Researcher: The target is a DUF4760 domain-containing protein from an unclassified Polynucleobacter.

Target sequence: MDCNYFTARDWAYLAVSAVTISGGLVAFFWKLRADSKIASYRETIAYIDRHAAELKKGWHKAENQTASAEEIKAFLNRLEQLAGLVNKKAFDNDLVYESFWSYYYYPLQEPKIKVFLEKARINDDAVYSHYLNLANEWSSRISEEETSTSAI

Starting binder: SRRRRRLRRRLRRRLARLQELIDELLELLEDPEEVEDLRRAMDEFTADVEAVLDADQEFDIALFVGIAGFYIEVAEEFVEEYRAR

Predicted starting complex, target first:
Amino acid sequence: MDCNYFTARDWAYLAVSAVTISGGLVAFFWKLRADSKIASYRETIAYIDRHAAELKKGWHKAENQTASAEEIKAFLNRLEQLAGLVNKKAFDNDLVYESFWSYYYYPLQEPKIKVFLEKARINDDAVYSHYLNLANEWSSRISEEETSTSAI
Amino acid sequence: SRRRRRLRRRLRRRLARLQELIDELLELLEDPEEVEDLRRAMDEFTADVEAVLDADQEFDIALFVGIAGFYIEVAEEFVEEYRAR
């Protein structure tokens, strides 16, 4: 019932979320040489593409301060799952960083996400621990990109 | 913003570099089906990048900078491998 009264902002958000991630290049490279590096990236891109609309909607609402607790939970749960795959070494850490570092940087600057994480973790600091550990691990690399002069 | 403009420039540079690598790989491949498949895949990626730049959302631009970086790394490996054949 929550979609019956779309605002102009909701329509603009849906238009923005139409951006597509085609997988043709990674599929081509996999056909040329099946190896664990390309397979890992192919599965990561497929995961993100499958969840792209939900992730973009959750991020857009978080950025605009309009996300509900349930929307923040869904967004962070997806990223916790991805971080878990990286931590288990199912996905290569450096490879995933190149494509997905922004998912572990921008959301942590949002007040509602910070508050949600504090509340969710009050009684159990294992909750979202993969997400937070990965974000912390990458923080120096992200900080360098934020402040450094142009790298080619 | 300044960050968004920087990311846009990086995406364009990475797309241009990737295109150079793909063009070289297209000349090194011997199988006509592989050539056609690679050309189509690169055209699709280029269209995705253009759509991302037109939408101008910093989060999407940052994501595609990373994807292009991965593709450059893989394409460099294949070009080097095929030059050696």

Modeller: Every structure here, and every verdict on whether binding rises, falls or holds, is computed rather than measured.

Researcher: The first variant combines L25R and F64Y. Binder L25 in helix 1 grazes target F29, and F64 in helix 3 rests on target I21. Is it predicted to bind less or more avidly than the starting design?

Modeller: Far less avidly, with no reliable pose. Added charge and polarity may suit these greasy spots poorly, but either substitution could be responsible. The starting design remains the baseline.

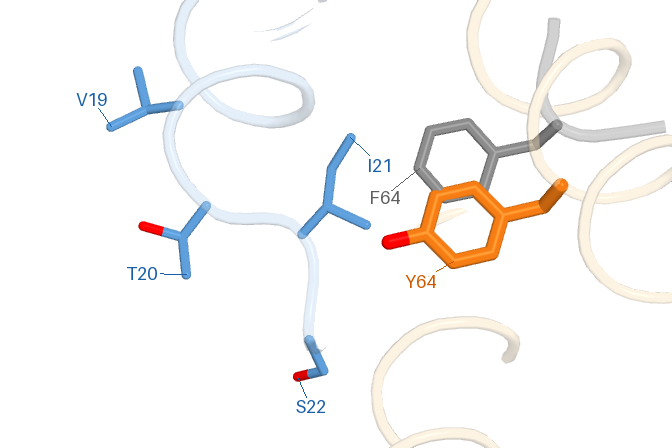
F64Y beside target V19, T20, I21 and S22, with the old side chain gray, the new one orange and target residues blue. Throughout, dashed lines are the polar contacts of just the one model drawn; the text goes by what most predictions agree on, which may be fewer bonds.

Researcher: In helix 3, F59 lies against target W59, Y103 and Y106, and F70 against target Y41 and L95. Is the modelled binder worse after F59L and F70E?

Modeller: Yes, much worse, and it cannot be placed with confidence. Both substitutions remove a ring from aromatic surroundings, which probably costs packing.

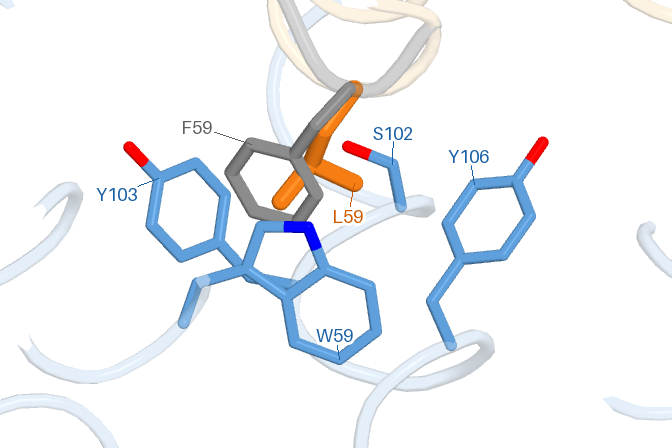
F59L, overlaid on the earlier pose, near target W59, Y103 and Y106.

Researcher: Next come R3K, F59Q and A75P. Binder R3 touches target Y106 and pairs with E146, F59 fills its aromatic site, and A75 brushes target F29. Is a gain of affinity predicted?

Modeller: No, a steep loss, again without a dependable pose. Proline may disrupt helix 3, and glutamine is a poor stand-in for the ring.

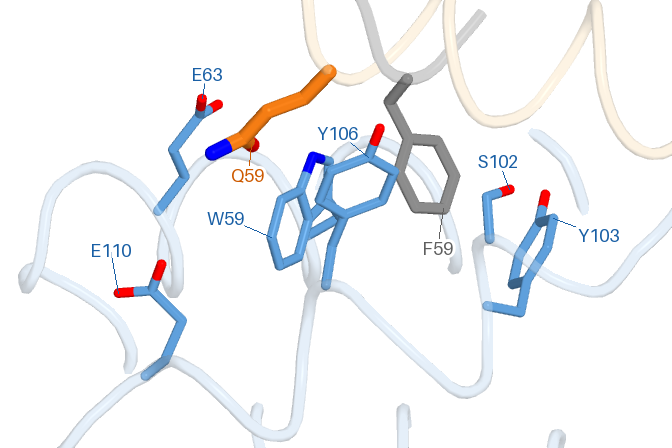
F59Q, overlaid on the earlier pose, near target W59, Y103 and Y106.

Researcher: Binder R3 still pairs with target E146, D37 in helix 2 leans on target F28, and loop residue Q57 has no lasting contact. Will R3H, D37E and Q57D strengthen predicted engagement?

Modeller: Yes, and this becomes the baseline. H3 settles on target W101, E37 adds a salt bridge to target K31, and D57 makes one with target K56. Binder R10 also pairs with target E145. Charge matching plausibly helps, though no substitution can claim the credit alone.

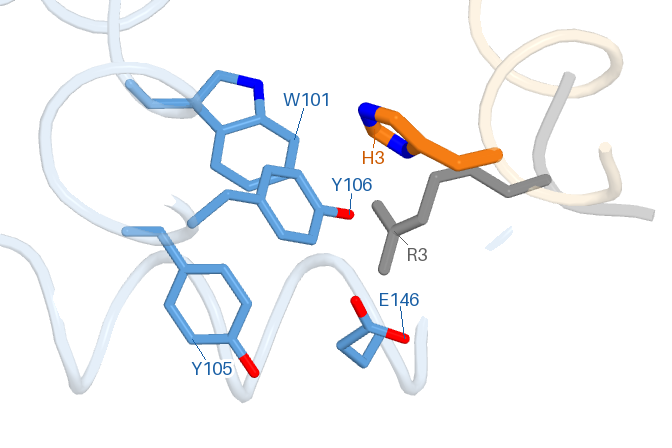
R3H near target W101, Y106 and E146.

Researcher: Before I order R10E, which changes that helix 1 partner of target E145, is it expected to hurt binding?

Modeller: Yes, binding suffers. E10 holds no steady contact, presumably because an acid now faces an acid.

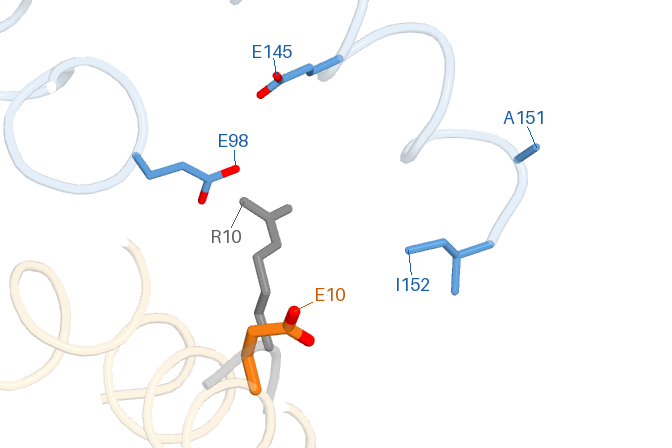
R10E near target E98 and E145.

Researcher: Binder E34 touches target F28. Y71 contacts target L25, V26, F29 and I45, and hydrogen-bonds to the V26 backbone. True or false: E34Y with Y71L would boost predicted affinity.

Modeller: False; it drops sharply. Y34 spreads onto target K31 and L32, but L71 keeps only L25 and F29, and binder D48 loses its hydrogen bonds to target S22. Losing tyrosine's reach and hydroxyl is a likely cause.

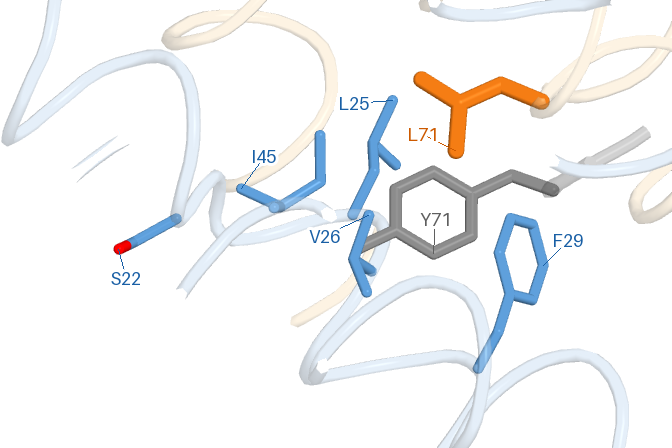
Y71L among target L25, V26, F29 and I45.

Researcher: Binder E34 sits on target F28, while L63 contacts target I48, S99 and F100. Do E34D and L63I give less or more avid modelled binding?

Modeller: More avid, so both enter the baseline. D34 adds a salt bridge to target K31, which may explain the gain. I63 gives up F100 but keeps I48 and a backbone hydrogen bond to S99.

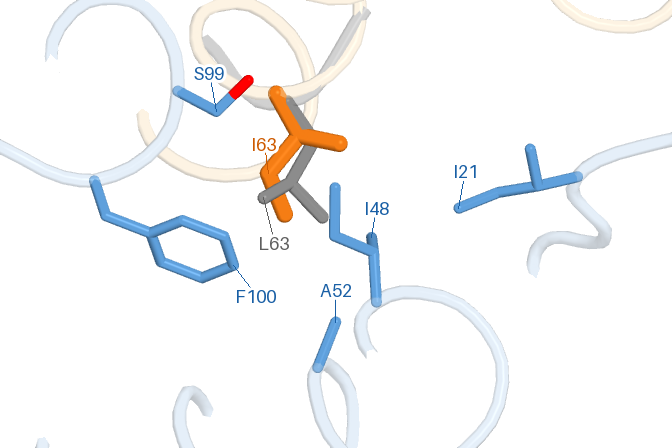
L63I near target I48, S99 and F100.

Researcher: Binder L38 rests on target F28, and D60 forms a salt bridge with target K56. Is predicted binding worse after L38I and D60E?

Modeller: Yes, it is worse. Both contacts survive, and E60 even reaches target V19. Binder F59 slips off target S102, but the contacts offer no clear explanation.

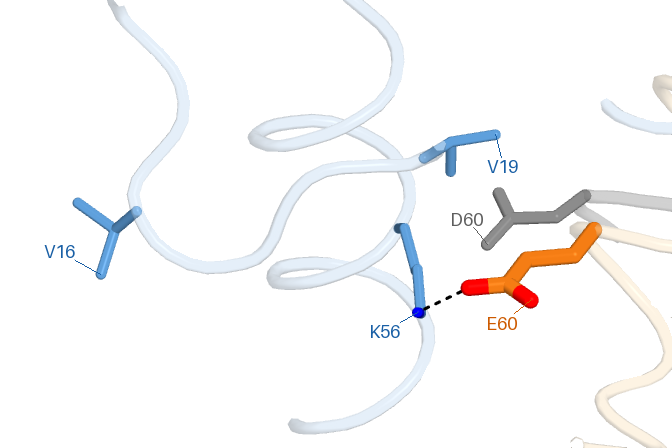
D60E near target V16, V19 and K56.

Researcher: Binder I22 skims target L25 and F29, and L38 meets F28. Are I22E and L38Y computed to gain affinity?

Modeller: No, it is about unchanged, and the baseline stays. Y38 covers target L25, F28 and F29, while E22 makes no stable contact and binder L29 leaves F28. Gains and losses may cancel.

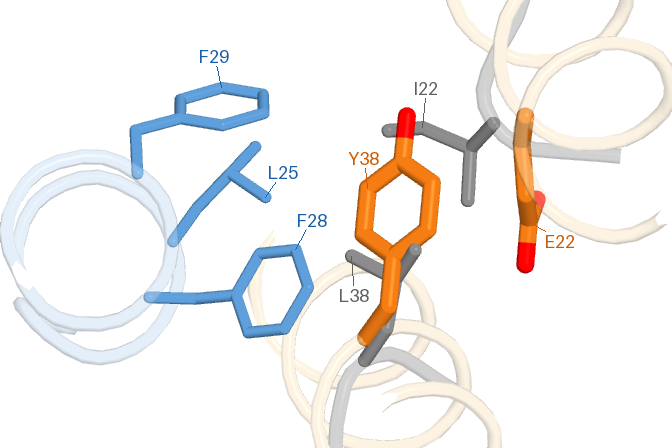
L38Y and I22E near target L25, F28 and F29.

Researcher: Binder loop residue L29 touches target F28, and I63 touches target I48 and S99. Will L29Y and I63M make modelled engagement stronger?

Modeller: No, weaker. Y29 adds target L32, while M63 trades I48 for A52 and F100. Contact with I48 may matter more than extra reach.

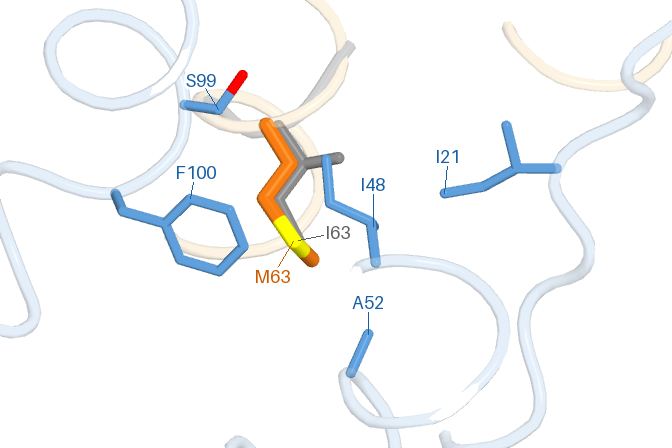
I63M near target I48, A52, S99 and F100.

Researcher: Binder A75 is just within reach of target F29, and F78 contacts target F29, L32, R33 and I38. Are A75G and F78L predicted to hurt?

Modeller: No, they are essentially neutral, and neither is kept. G75 remains marginal, and L78 loses only I38, suggesting the ring is dispensable.

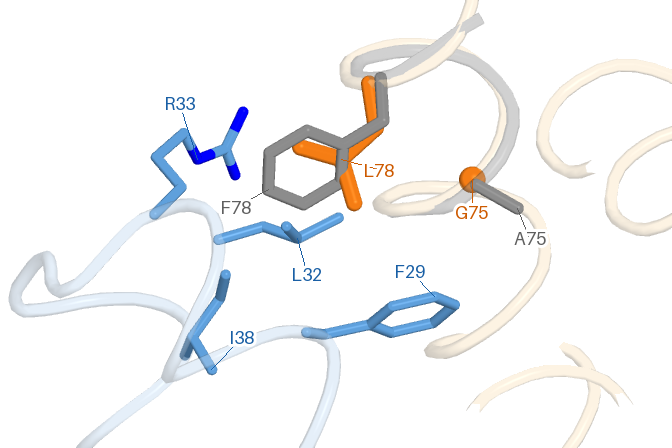
F78L and A75G near target F29, L32, R33 and I38.

Researcher: Binder I67 nestles among target I21, I45 and I48, and F78 occupies the patch just described. True or false: I67K with F78Y would raise computed affinity.

Modeller: False; it plunges. K67 finds target D49 but abandons I21 and I48, and Y78 hydrogen-bonds to the target backbone at F29 and R33. Binder D48 loses its bonds to target S22. A charge in that hydrophobic cluster probably outweighs the new polar contacts.

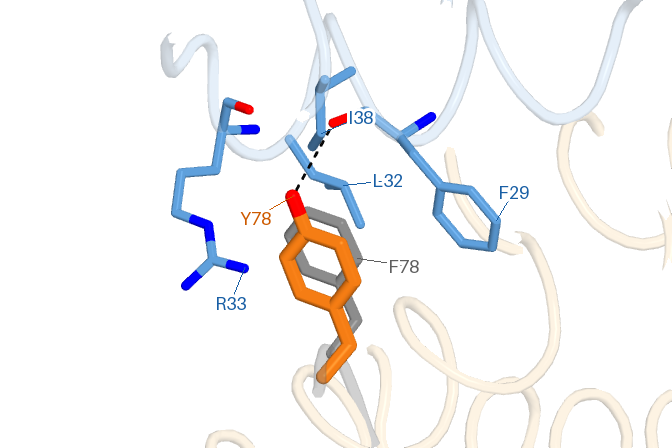
F78Y near target F29, L32, R33 and I38.

Researcher: Binder R14 pairs with target E98, and L38 lies on target F28. Is predicted binding less or more avid with R14Y and L38W?

Modeller: Much less avid. Y14 loses the salt bridge. W38 also touches target L25, F29 and L32, but binder E37 and A41 lose links to target K31 and G24, so tryptophan may crowd helix 2.

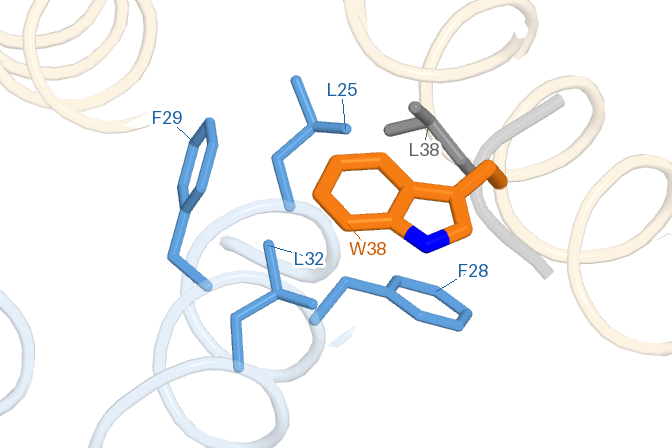
L38W against target L25, F28, F29 and L32.

Researcher: Binder I63 contacts target I48 and S99, Y71 fills the site around target V26, and E73 pairs with target K37. Is the modelled binder worse after I63V, Y71D and E73Q?

Modeller: Yes, it binds worse. V63 keeps I48, but D71 hardly reaches the target and Q73 forfeits the salt bridge. Lost packing and lost charge pairing could both contribute.

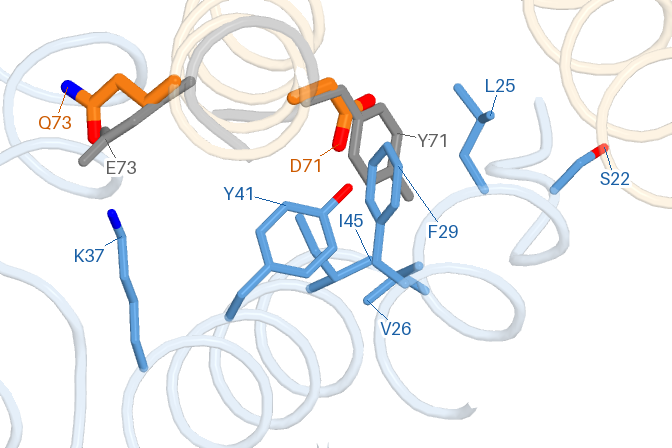
Y71D and E73Q near target L25, V26, F29, K37 and Y41.

Researcher: Binder A62 in helix 3 only brushes target E98 and S99. Is A62N predicted to be a gain-of-affinity substitution?

Modeller: Yes, affinity improves, and it joins the baseline. N62 lies against target W101 and hydrogen-bonds to S102 and the E98 backbone. Its amide apparently satisfies polar groups that alanine cannot.

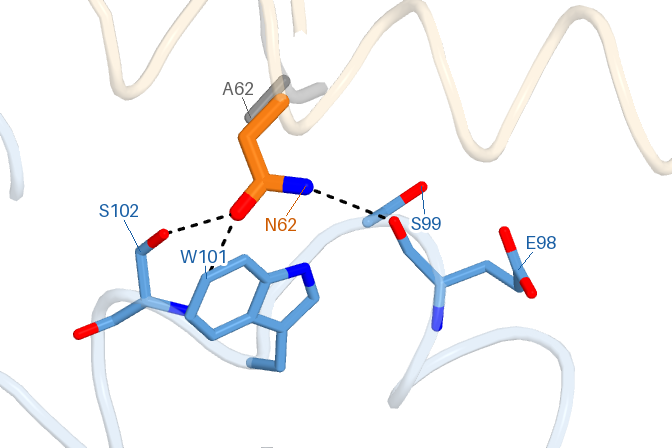
A62N near target E98, S99, W101 and S102.

Researcher: Binder R2 has no persistent contact, and F78 still meets target F29, L32, R33 and I38. Will R2F with F78L strengthen computed binding?

Modeller: Yes, and both are carried forward. F2 rests on target E146, and L78 again loses only I38. F78L was in a neutral variant earlier, which hints at F2 as the source, but the backgrounds differ.

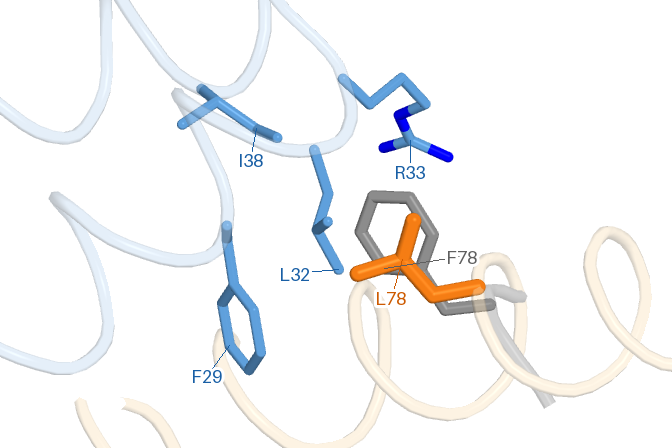
F78L beside target F29, L32, R33 and I38.

Researcher: Binder H3 touches target W101 and hydrogen-bonds to E146, while F59 contacts target W59, S102, Y103 and Y106. Before I order H3R with F59H, is binding expected to suffer?

Modeller: Yes, badly. R3 touches W101 and Y106 but loses E146. H59 hydrogen-bonds to target W59 and touches K56, yet leaves both tyrosines. That site seems to prefer a nonpolar ring.

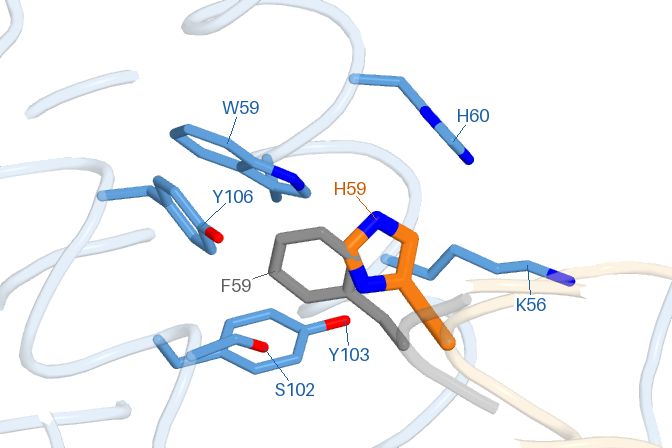
F59H near target K56, W59, Y103 and Y106.

Researcher: Binder D60 now touches target V19 and pairs with K56. True or false: D60I would boost predicted affinity.

Modeller: False; it falls a long way. I60 still touches K56 but cannot pair with its charge, the likely cause. Binder F2 and H3 also lose contacts.

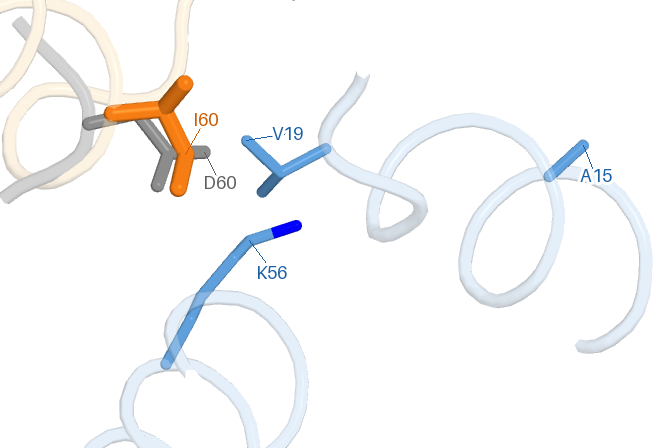
D60I near target A15, V19 and K56.

Researcher: Binder F45 in helix 2 covers target L25, and N62 hydrogen-bonds to target E98 and S102. Do F45K and N62L give less or more avid modelled binding?

Modeller: Far less avid. K45 merely grazes target I21, while L62 stays against S99 and W101 without the hydrogen bonds. Each probably supplies the opposite of the chemistry its site favors.

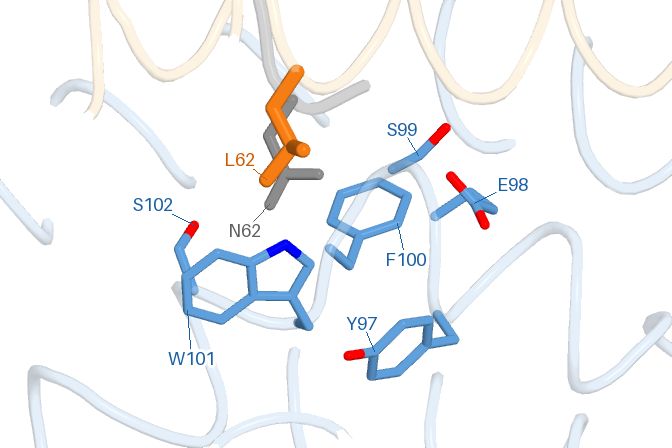
N62L near target E98, S99, W101 and S102.

Researcher: Which design is best overall?

Modeller: The baseline carrying R2F, R3H, E34D, D37E, Q57D, A62N, L63I and F78L. It has a confidently modelled interface and is predicted to bind far better than the start.

Final binder: SFHRRRLRRRLRRRLARLQELIDELLELLEDPEDVEELRRAMDEFTADVEAVLDADDEFDINIFVGIAGFYIEVAEELVEEYRAR

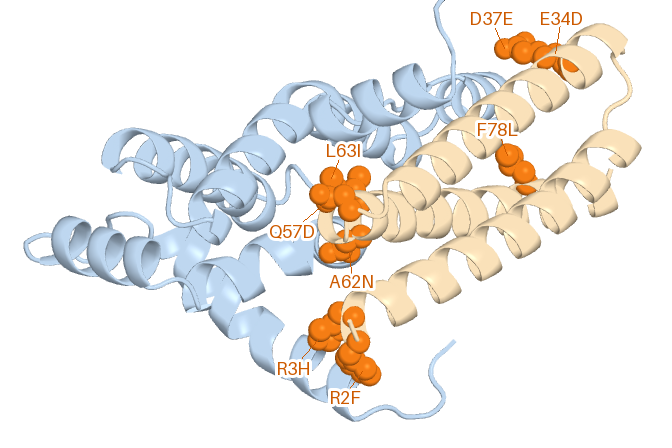
The final complex, with the target pale blue, the binder pale orange and side chains that differ from the start as orange spheres.

Researcher: What does this target want from a binder?

Modeller: The predictions favor a hydrophobic core along helix 3: F59 against target W59, Y103 and Y106, I63 on target I48, F64 and I67 on target I21, F70 by target Y41, and Y71 by target V26 and F29. From helix 2, L38 and F45 cover target F28 and L25. Leucine suffices at binder position 78.

Around that core, they favor matched polar groups: binder D60 for target K56, D34 and E37 for target K31, arginines facing target E98 and E145, and N62 bonding to target S102. Binder F2 and H3 cover target E146. The clearest evidence comes from the single substitutions at 10, 60 and 62; the rest is inferred from combinations. The predictions argue against charges in hydrophobic sites, replacing the rings at 59 and 71, breaking the K56 salt bridge, proline within helix 3, and adding bulk just to touch more surface.